Target, a DUF1330 domain-containing protein from Gammaproteobacteria: MTFYSVMAITPTDDSWVPEYMRAIKGLVDKHHGQFLARTNRHQRLEGRGEDAAVRIIVAWPSKQAALDFLNDAEYAPHLAARSRGAINHHFLIEGCVNL

Starting design, a 71-residue minibinder: QKKKNKEYDEEFYEKLAELYREAVENGGSSSEFFEIYLEIFDYFMENGDEAEFYEFMEYLQEMRRKVLKKQ

Folding the sequences together gives this model.
Amino acid sequence: MTFYSVMAITPTDDSWVPEYMRAIKGLVDKHHGQFLARTNRHQRLEGRGEDAAVRIIVAWPSKQAALDFLNDAEYAPHLAARSRGAINHHFLIEGCVNL
Amino acid sequence: QKKKNKEYDEEFYEKLAELYREAVENGGSSSEFFEIYLEIFDYFMENGDEAEFYEFMEYLQEMRRKVLKKQ
Repeated sequence: MTFYSVMAITPTDDSWVPEYMRAIKGLVDKHHGQFLARTNRHQRLEGRGEDAAVRIIVAWPSKQAALDFLNDAEYAPHLAARSRGAINHHFLIEGCVNL
Repeated sequence: QKKKNKEYDEEFYEKLAELYREAVENGGSSSEFFEIYLEIFDYFMENGDEAEFYEFMEYLQEMRRKVLKKQ
């Protein structure tokens, strides 16, 4: 069952970003994830809340694949850098069962 | 034919390098820098390779150091 990481990121410091980007594509690929979106081109259609600088959607082939990525020791220093250098809203959501 | 792709890459590099330099000189926000990095990454993943992306990012970071050192 497909799962999705749905993220909204606002950097408070940009110094971590180049190294994070260097590492992240390979780590997502390693765990069979697929970027569906990573963009600053987004529009609020309804609701309140803070705007984010970037919105990200990654599709995973399973919940375990997403969790294995999050727990990957190679990802750990990059996750820490993003956590310190950005405001992050991050959800792992279950995809629809194809009926 | 790589010749045509190389010329297009050079124009894109010049545009992005100028945007980056302006952001550094004007004290751009972290969000502005993040957006510039995303545009660079998307370009290279679509039209180039990872080695070119890393090399261009290193060039930009060196430029930033030089600009800030003059200030």

The site on the target combines a helical stretch (V17, P18, M21, R22, K25), strand residues (I9 to P11, R38, T39, A53, V54) and loops (T12 to S15, N40). Its nonpolar side chains lie among charged ones, and the binder meets them with its second and third helices. All structures here are computer models, and every effect on binding is a prediction drawn from them rather than a measurement.

Each trial applies one or more swaps to the running best, initially the starting design, and is compared with it. Swaps always refer to binder residues.

## Trial 1: Y37->H

Binder Y37, in helix 2, hydrogen-bonds to target D14 and lies against D14, V17 and P18. With histidine in its place, the modelled interface deteriorates sharply. No reliable bound arrangement emerges, so new contacts cannot be described. The smaller, more polar ring may be unable to cover the nonpolar surface while also reaching the aspartate.

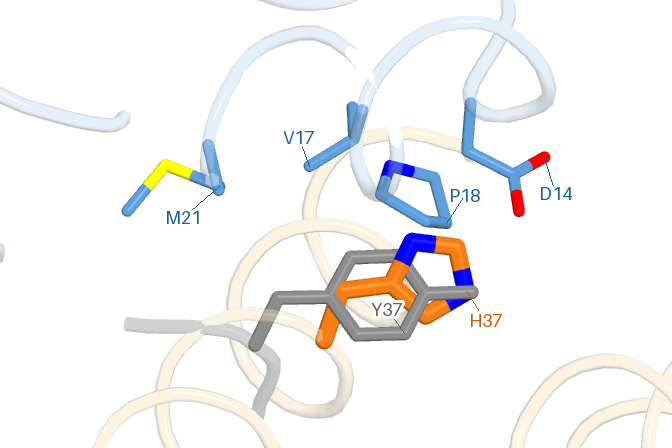
Y37->H beside target D14, V17, P18 and M21, with the old side chain in gray, the new one in orange and target residues in blue. Dashes in these pictures mark polar contacts in a single prediction; a bond that most other predictions lack is treated as absent in the text.

## Trial 2: S30->M + Y37->H + Q61->R + R64->M

In helix 2, binder S30 touches target P11, T12 and D13, hydrogen-bonding to the D13 backbone, while Y37 spans target D14, V17 and P18. In helix 3, Q61 meets target P18 and R64 forms a salt bridge with target D14. The modelled interface again deteriorates severely, and the binder's placement is uncertain. Y37->H does this alone, so little can be learned about the other swaps.

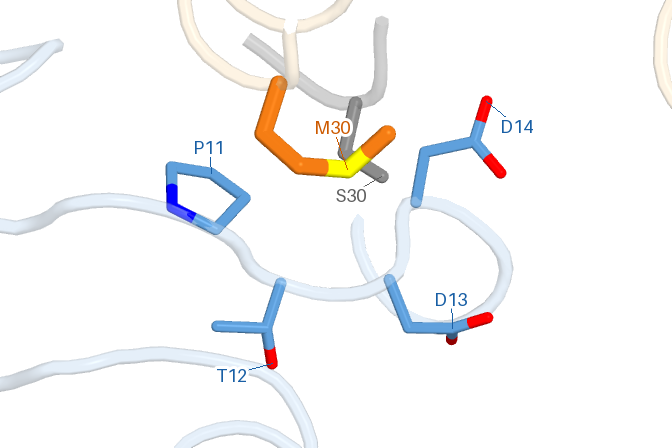
S30->M near target P11, T12, D13 and D14.

## Trial 3: Y54->D

Binder Y54, in helix 3, rests against target R22 and hydrogen-bonds to its backbone. Aspartate improves the modelled interface, and this design becomes the running best. D54 stays in contact with R22 and forms a salt bridge with it, so charge pairing is the likely benefit. Nearby contacts also change: binder D42 pairs with target R38, binder L38 reaches target M21, and binder F53 shifts from M21 to R22.

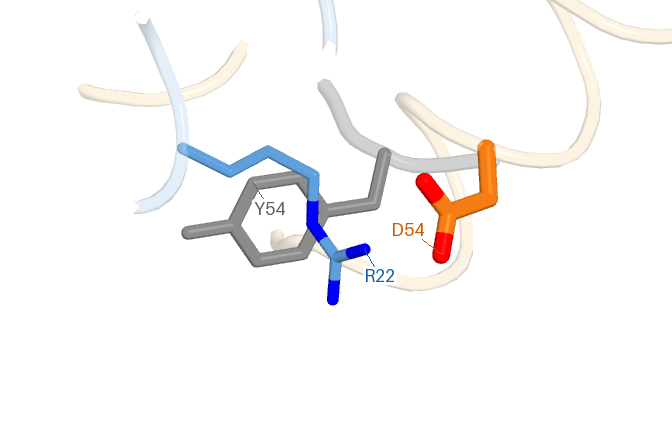
Y54->D next to target R22.

## Trial 4: M57->I

Binder M57, in helix 3, touches target P18. The modelled interface improves with isoleucine, which is carried forward. I57 meets the same proline, while binder Y37 loses its hydrogen bond to target D14. The contacts do not explain the gain, although a compact, less flexible hydrocarbon side chain may fit the proline ring more snugly.

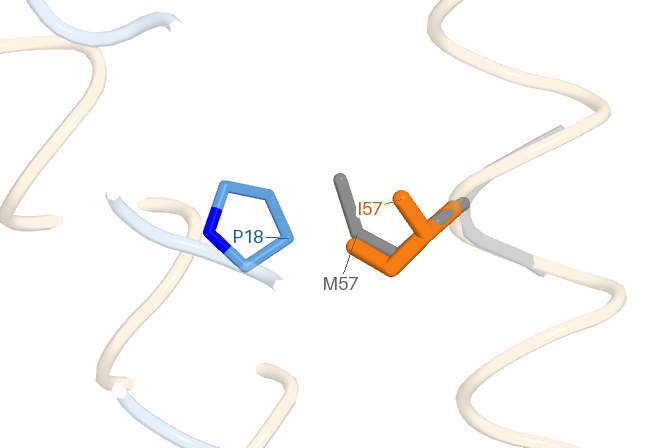
M57->I next to target P18.

## Trial 5: E22->N

Binder E22, in helix 1, has no lasting contact with the target. The swap leaves the modelled interface essentially unchanged and is not kept. N22 is also out of contact, which probably accounts for the result. Binder S30 loses its hydrogen bond to the target D13 backbone at no evident cost.

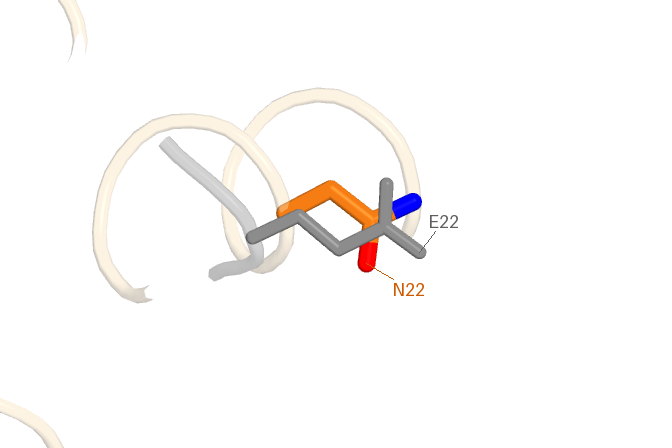
E22->N, with no target residue close enough to be drawn.

## Trial 6: E35->T + I57->R

Binder E35, in helix 2, touches and hydrogen-bonds to target N40, and I57 lies against target P18. A large deterioration of the modelled interface follows. T35 only grazes N40, R57 still meets P18, and binder F34 loses touch with target I9 and M21. A long, charged side chain against the nonpolar proline is a plausible cause, but the swaps are not tested separately.

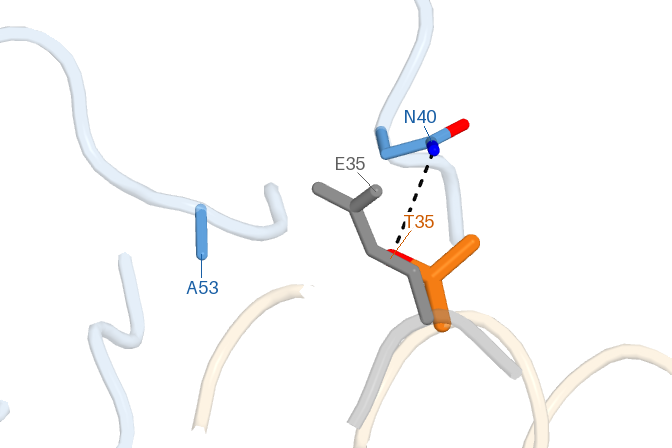
E35->T near target N40 and A53.

## Trial 7: Y37->M

In the running best, binder Y37 covers target D14, V17 and P18 without the hydrogen bond. Methionine makes the modelled interface deteriorate greatly, and no dependable binding geometry is found. Together with the histidine result, this suggests that neither a small ring nor a flexible nonpolar chain replaces the broad face of tyrosine.

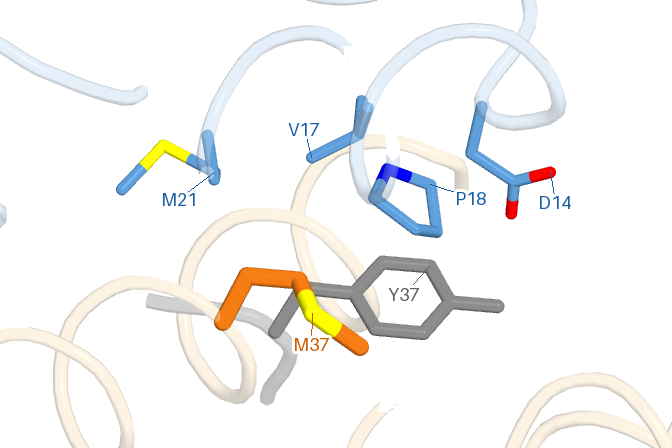
Y37->M beside target D14, V17, P18 and M21.

## Trial 8: F41->Y

Binder F41, in helix 2, contacts target M21, K25 and R38. The modelled interface holds about level, and the running best stands. Y41 keeps the M21 contact and hydrogen-bonds to that residue's backbone, but no longer meets K25 or R38. The gain and the losses may cancel.

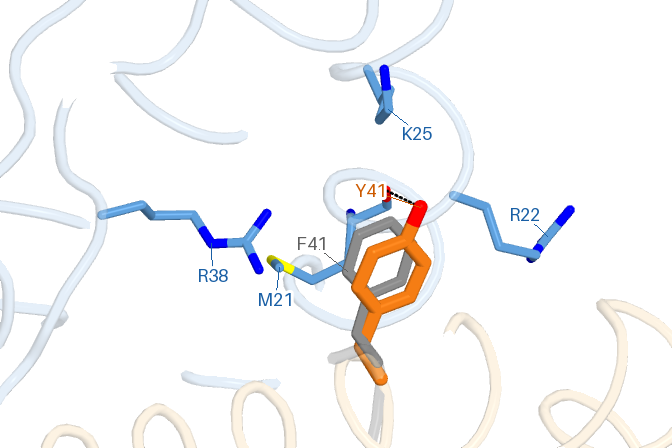
F41->Y among target M21, R22, K25 and R38.

## Trial 9: L38->E

Binder L38, in helix 2, sits against target M21, R38 and V54. With glutamate, the modelled interface deteriorates. E38 retains M21 and forms a salt bridge with target R38, but gives up V54. Binder F34 also loses target I9, and binder F41 loses target R38. The ion pair apparently does not repay the loss of nonpolar packing.

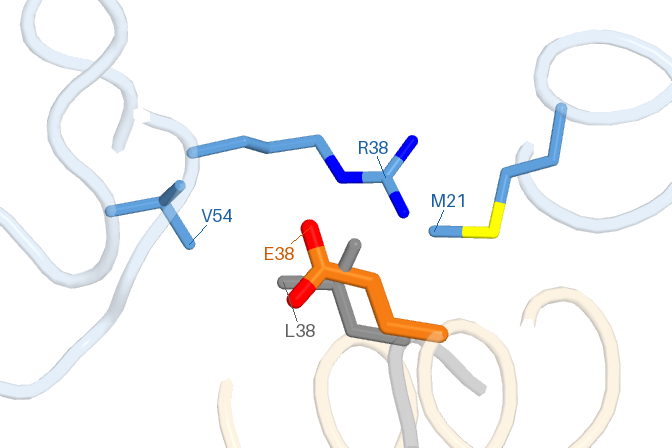
L38->E among target M21, R38 and V54.

## Trial 10: L38->M + F53->Y

Binder L38 touches target M21, R38 and V54, while F53, in helix 3, touches target P18 and R22. The pair improves the modelled interface, and both swaps enter the running best. M38 preserves the leucine's contacts, and Y53 preserves the phenylalanine's while adding a hydrogen bond to the P18 backbone. Binder F34 loses target M21, and binder F41 loses target R38. Adding a polar bond without surrendering the ring may help, though neither swap can be credited alone.

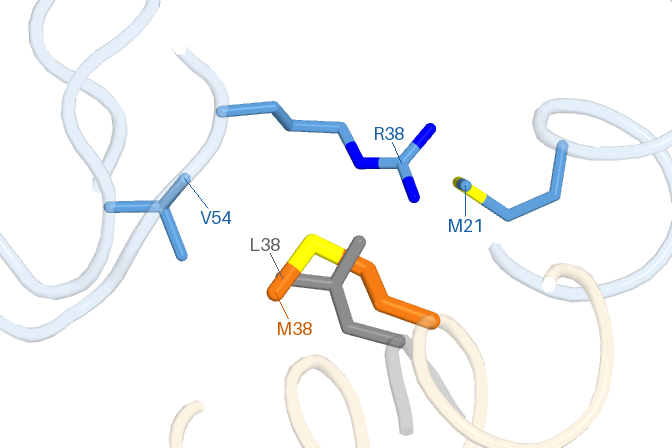
L38->M among target M21, R38 and V54.

## Trial 11: F33->R

Binder F33, in helix 2, lies against target D14. Here the modelled interface deteriorates steeply. R33 keeps that contact and adds a salt bridge to D14, so the contacts do not account for the result. The phenyl ring may support the binder's own packing in a way that arginine cannot.

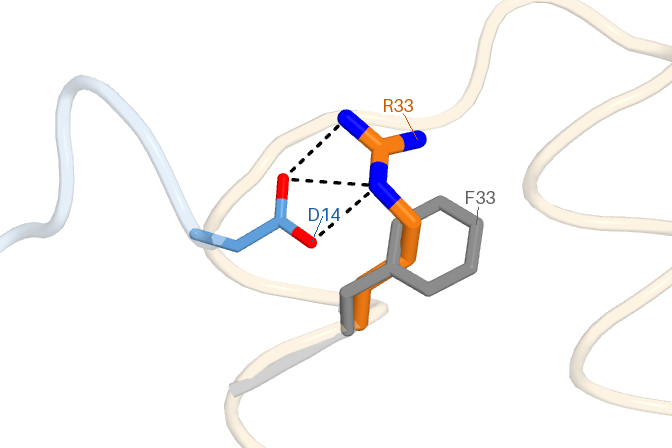
F33->R next to target D14.

## Trial 12: Y37->V + Y53->V + D54->Q + I57->V

Binder Y37, Y53 and I57 all meet target P18. Y37 also covers target D14 and V17, Y53 bonds to the P18 backbone and touches target R22, and D54 pairs with R22. The modelled interface deteriorates drastically, with no trustworthy placement of the binder. Shrinking the side chains around the proline probably leaves gaps, and glutamine removes the charge facing R22. The individual effects cannot be separated.

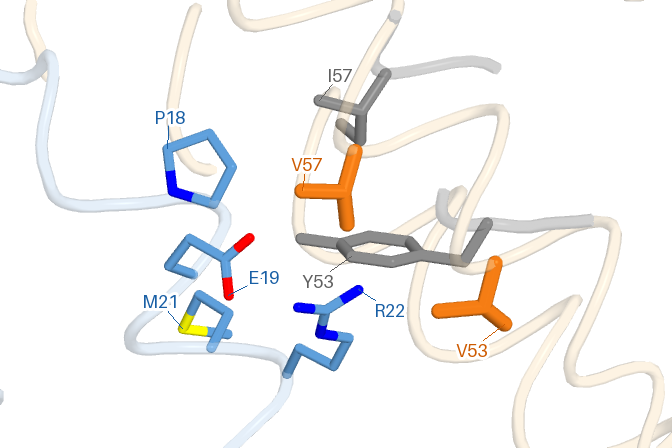
Y53->V + I57->V near target P18, E19, M21 and R22.

## Trial 13: F34->L + F41->Y

Binder F34, in helix 2, contacts target P11, V17 and V54, and F41 now contacts target M21, R22 and K25. There is no appreciable change in the modelled interface, and neither swap is kept. L34 reaches the same residues as the phenylalanine, while Y41 holds M21 and R22 but loses K25. Since F41->Y was neutral earlier, position 34 seems to accept a large aliphatic side chain in place of a ring.

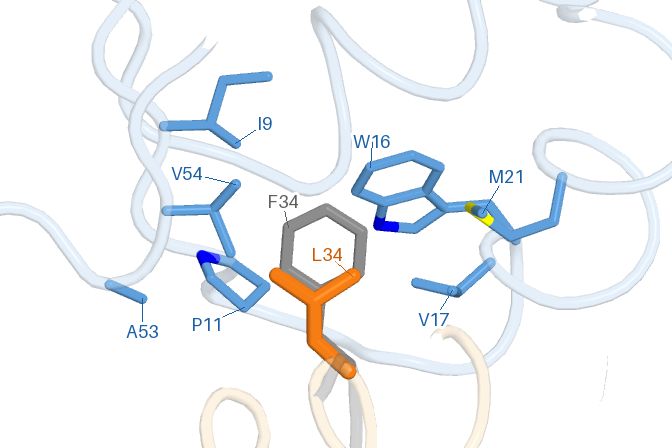
F34->L amid target I9, P11, W16, V17, M21, A53 and V54.

## Trial 14: I57->Y

Binder I57 rests on target P18. Tyrosine brings a major deterioration of the modelled interface. Y57 still touches P18, and binder Y37 even regains its hydrogen bond to target D14, so the contacts offer no explanation. The ring may be too bulky for a space that accepts methionine and favors isoleucine.

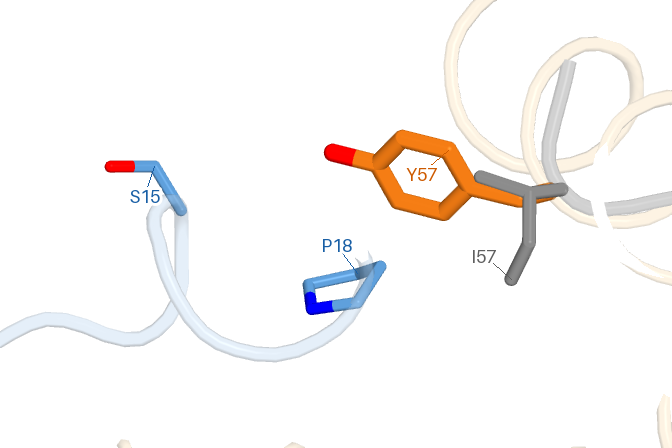
I57->Y near target S15 and P18.

## Trial 15: S31->N + M38->L + F41->L + Y53->H

Binder S31, in helix 2, only brushes target T10, P11 and A53. M38 meets target M21, R38 and V54, F41 meets target M21, R22 and K25, and Y53 touches target P18 and R22 and bonds to the P18 backbone. The modelled interface deteriorates heavily.

N31 settles against A53, L38 keeps the methionine's contacts, and L41 touches target M21 and R38. Binder F34 gains target M21 and binder M45 gains target K25. However, H53 has no lasting target contact, and binder E50 loses its contact and salt bridge with R22. Weaker coverage of P18 and R22 is a likely cause, though no single swap is isolated.

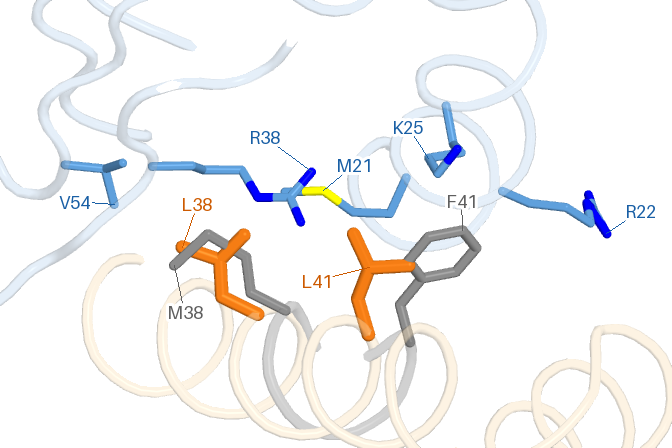
M38->L + F41->L near target M21, R22, K25, R38 and V54.

## Trial 16: F34->M + E35->F + Y37->R + I57->K

Binder F34 touches target P11, V17 and V54, and E35 hydrogen-bonds to target N40. Y37 covers target D14, V17 and P18, and I57 also meets P18. Together the swaps make the modelled interface deteriorate profoundly, leaving the bound arrangement unresolved. Positive charges at 37 and 57 probably suit the nonpolar V17 and P18 poorly, and the loss of Y37 might be enough by itself.

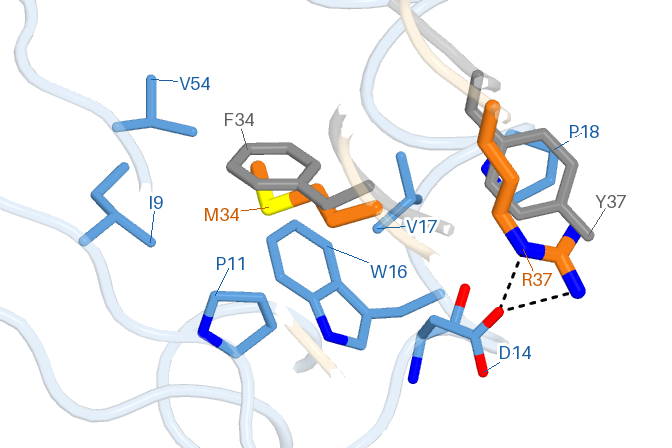
F34->M + Y37->R near target I9, P11, D14, W16, V17, P18 and V54.

## Trial 17: Y13->R + S31->T + E35->A + Q61->F

Binder Y13, in helix 1, makes no persistent target contact. S31 skims target T10, P11 and A53, E35 hydrogen-bonds to target N40, and Q61 by now only lightly touches target P18. The modelled interface improves, and all four swaps join the running best.

T31 rests against A53 and F61 against P18, while A35 scarcely reaches N40 and R13 stays out of contact. Binder Y37 recovers its hydrogen bond to target D14, binder M45 gains target K25, and binder M38 loses target M21. Added nonpolar contact is a plausible source of the gain, although it cannot be assigned to one swap. The N40 hydrogen bond appears dispensable, which points toward I57->R as the larger problem in trial 6.

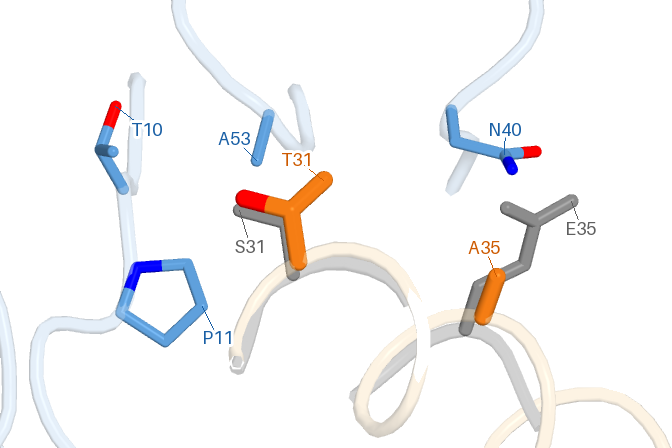
S31->T + E35->A near target T10, P11, N40 and A53.

## Trial 18: S30->P + F41->Y

Binder S30 touches target P11, T12 and D13, and F41 touches target M21, R22 and K25. The modelled interface neither improves nor deteriorates noticeably, so the running best is retained. P30 keeps the serine's contacts, whereas Y41 keeps only M21. Binder M38 regains target M21, and binder M45 loses target K25. Proline is probably tolerated because it is compact and the serine was no longer hydrogen-bonding to D13.

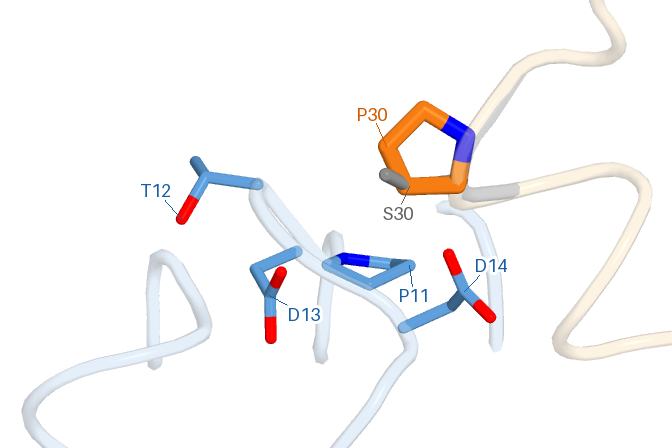
S30->P near target P11, T12, D13 and D14.

## The resulting design

The best design overall comes from trial 17 and carries Y13->R + S31->T + E35->A + L38->M + F53->Y + Y54->D + M57->I + Q61->F. Its modelled interface is confidently predicted and improves greatly on that of the starting design.

Final sequence: QKKKNKEYDEEFREKLAELYREAVENGGSSTEFFAIYMEIFDYFMENGDEAEYDEFIEYLFEMRRKVLKKQ

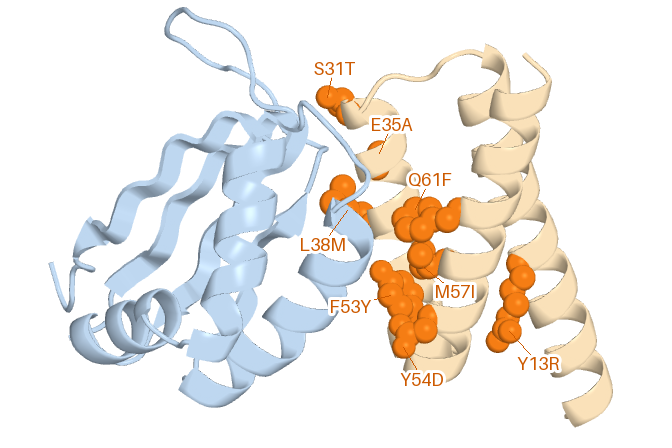
The whole final complex, with the target in pale blue, the binder in pale orange and side chains that differ from the start as orange spheres.

## What this target wants from a binder

The predictions favor close, largely nonpolar coverage of target V17 and P18. Tyrosine at binder position 37 has the strongest support, since every design lacking it loses a reliable bound arrangement. Around P18, the favored combination adds isoleucine at 57, tyrosine at 53 and phenylalanine at 61, although Y53 and F61 were introduced only alongside other swaps.

Along binder helix 2, the models favor phenylalanine at 33, phenylalanine or leucine at 34 against target P11, V17 and V54, and methionine or leucine at 38 against target R38 and V54. Either phenylalanine or tyrosine serves at 41 beside target M21. Compact residues appear sufficient at binder positions 30, 31 and 35.

Charge pairing is favored around this nonpolar center. Binder D54 and E50 pair with target R22, binder D42 with target R38, and binder R64 with target D14, with direct evidence of a benefit only for D54. The predictions argue against trading nonpolar side chains for salt bridges at binder positions 33 and 38, and against tyrosine at 57. Less directly, they also disfavor a positive charge at 57 and a smaller side chain at 53.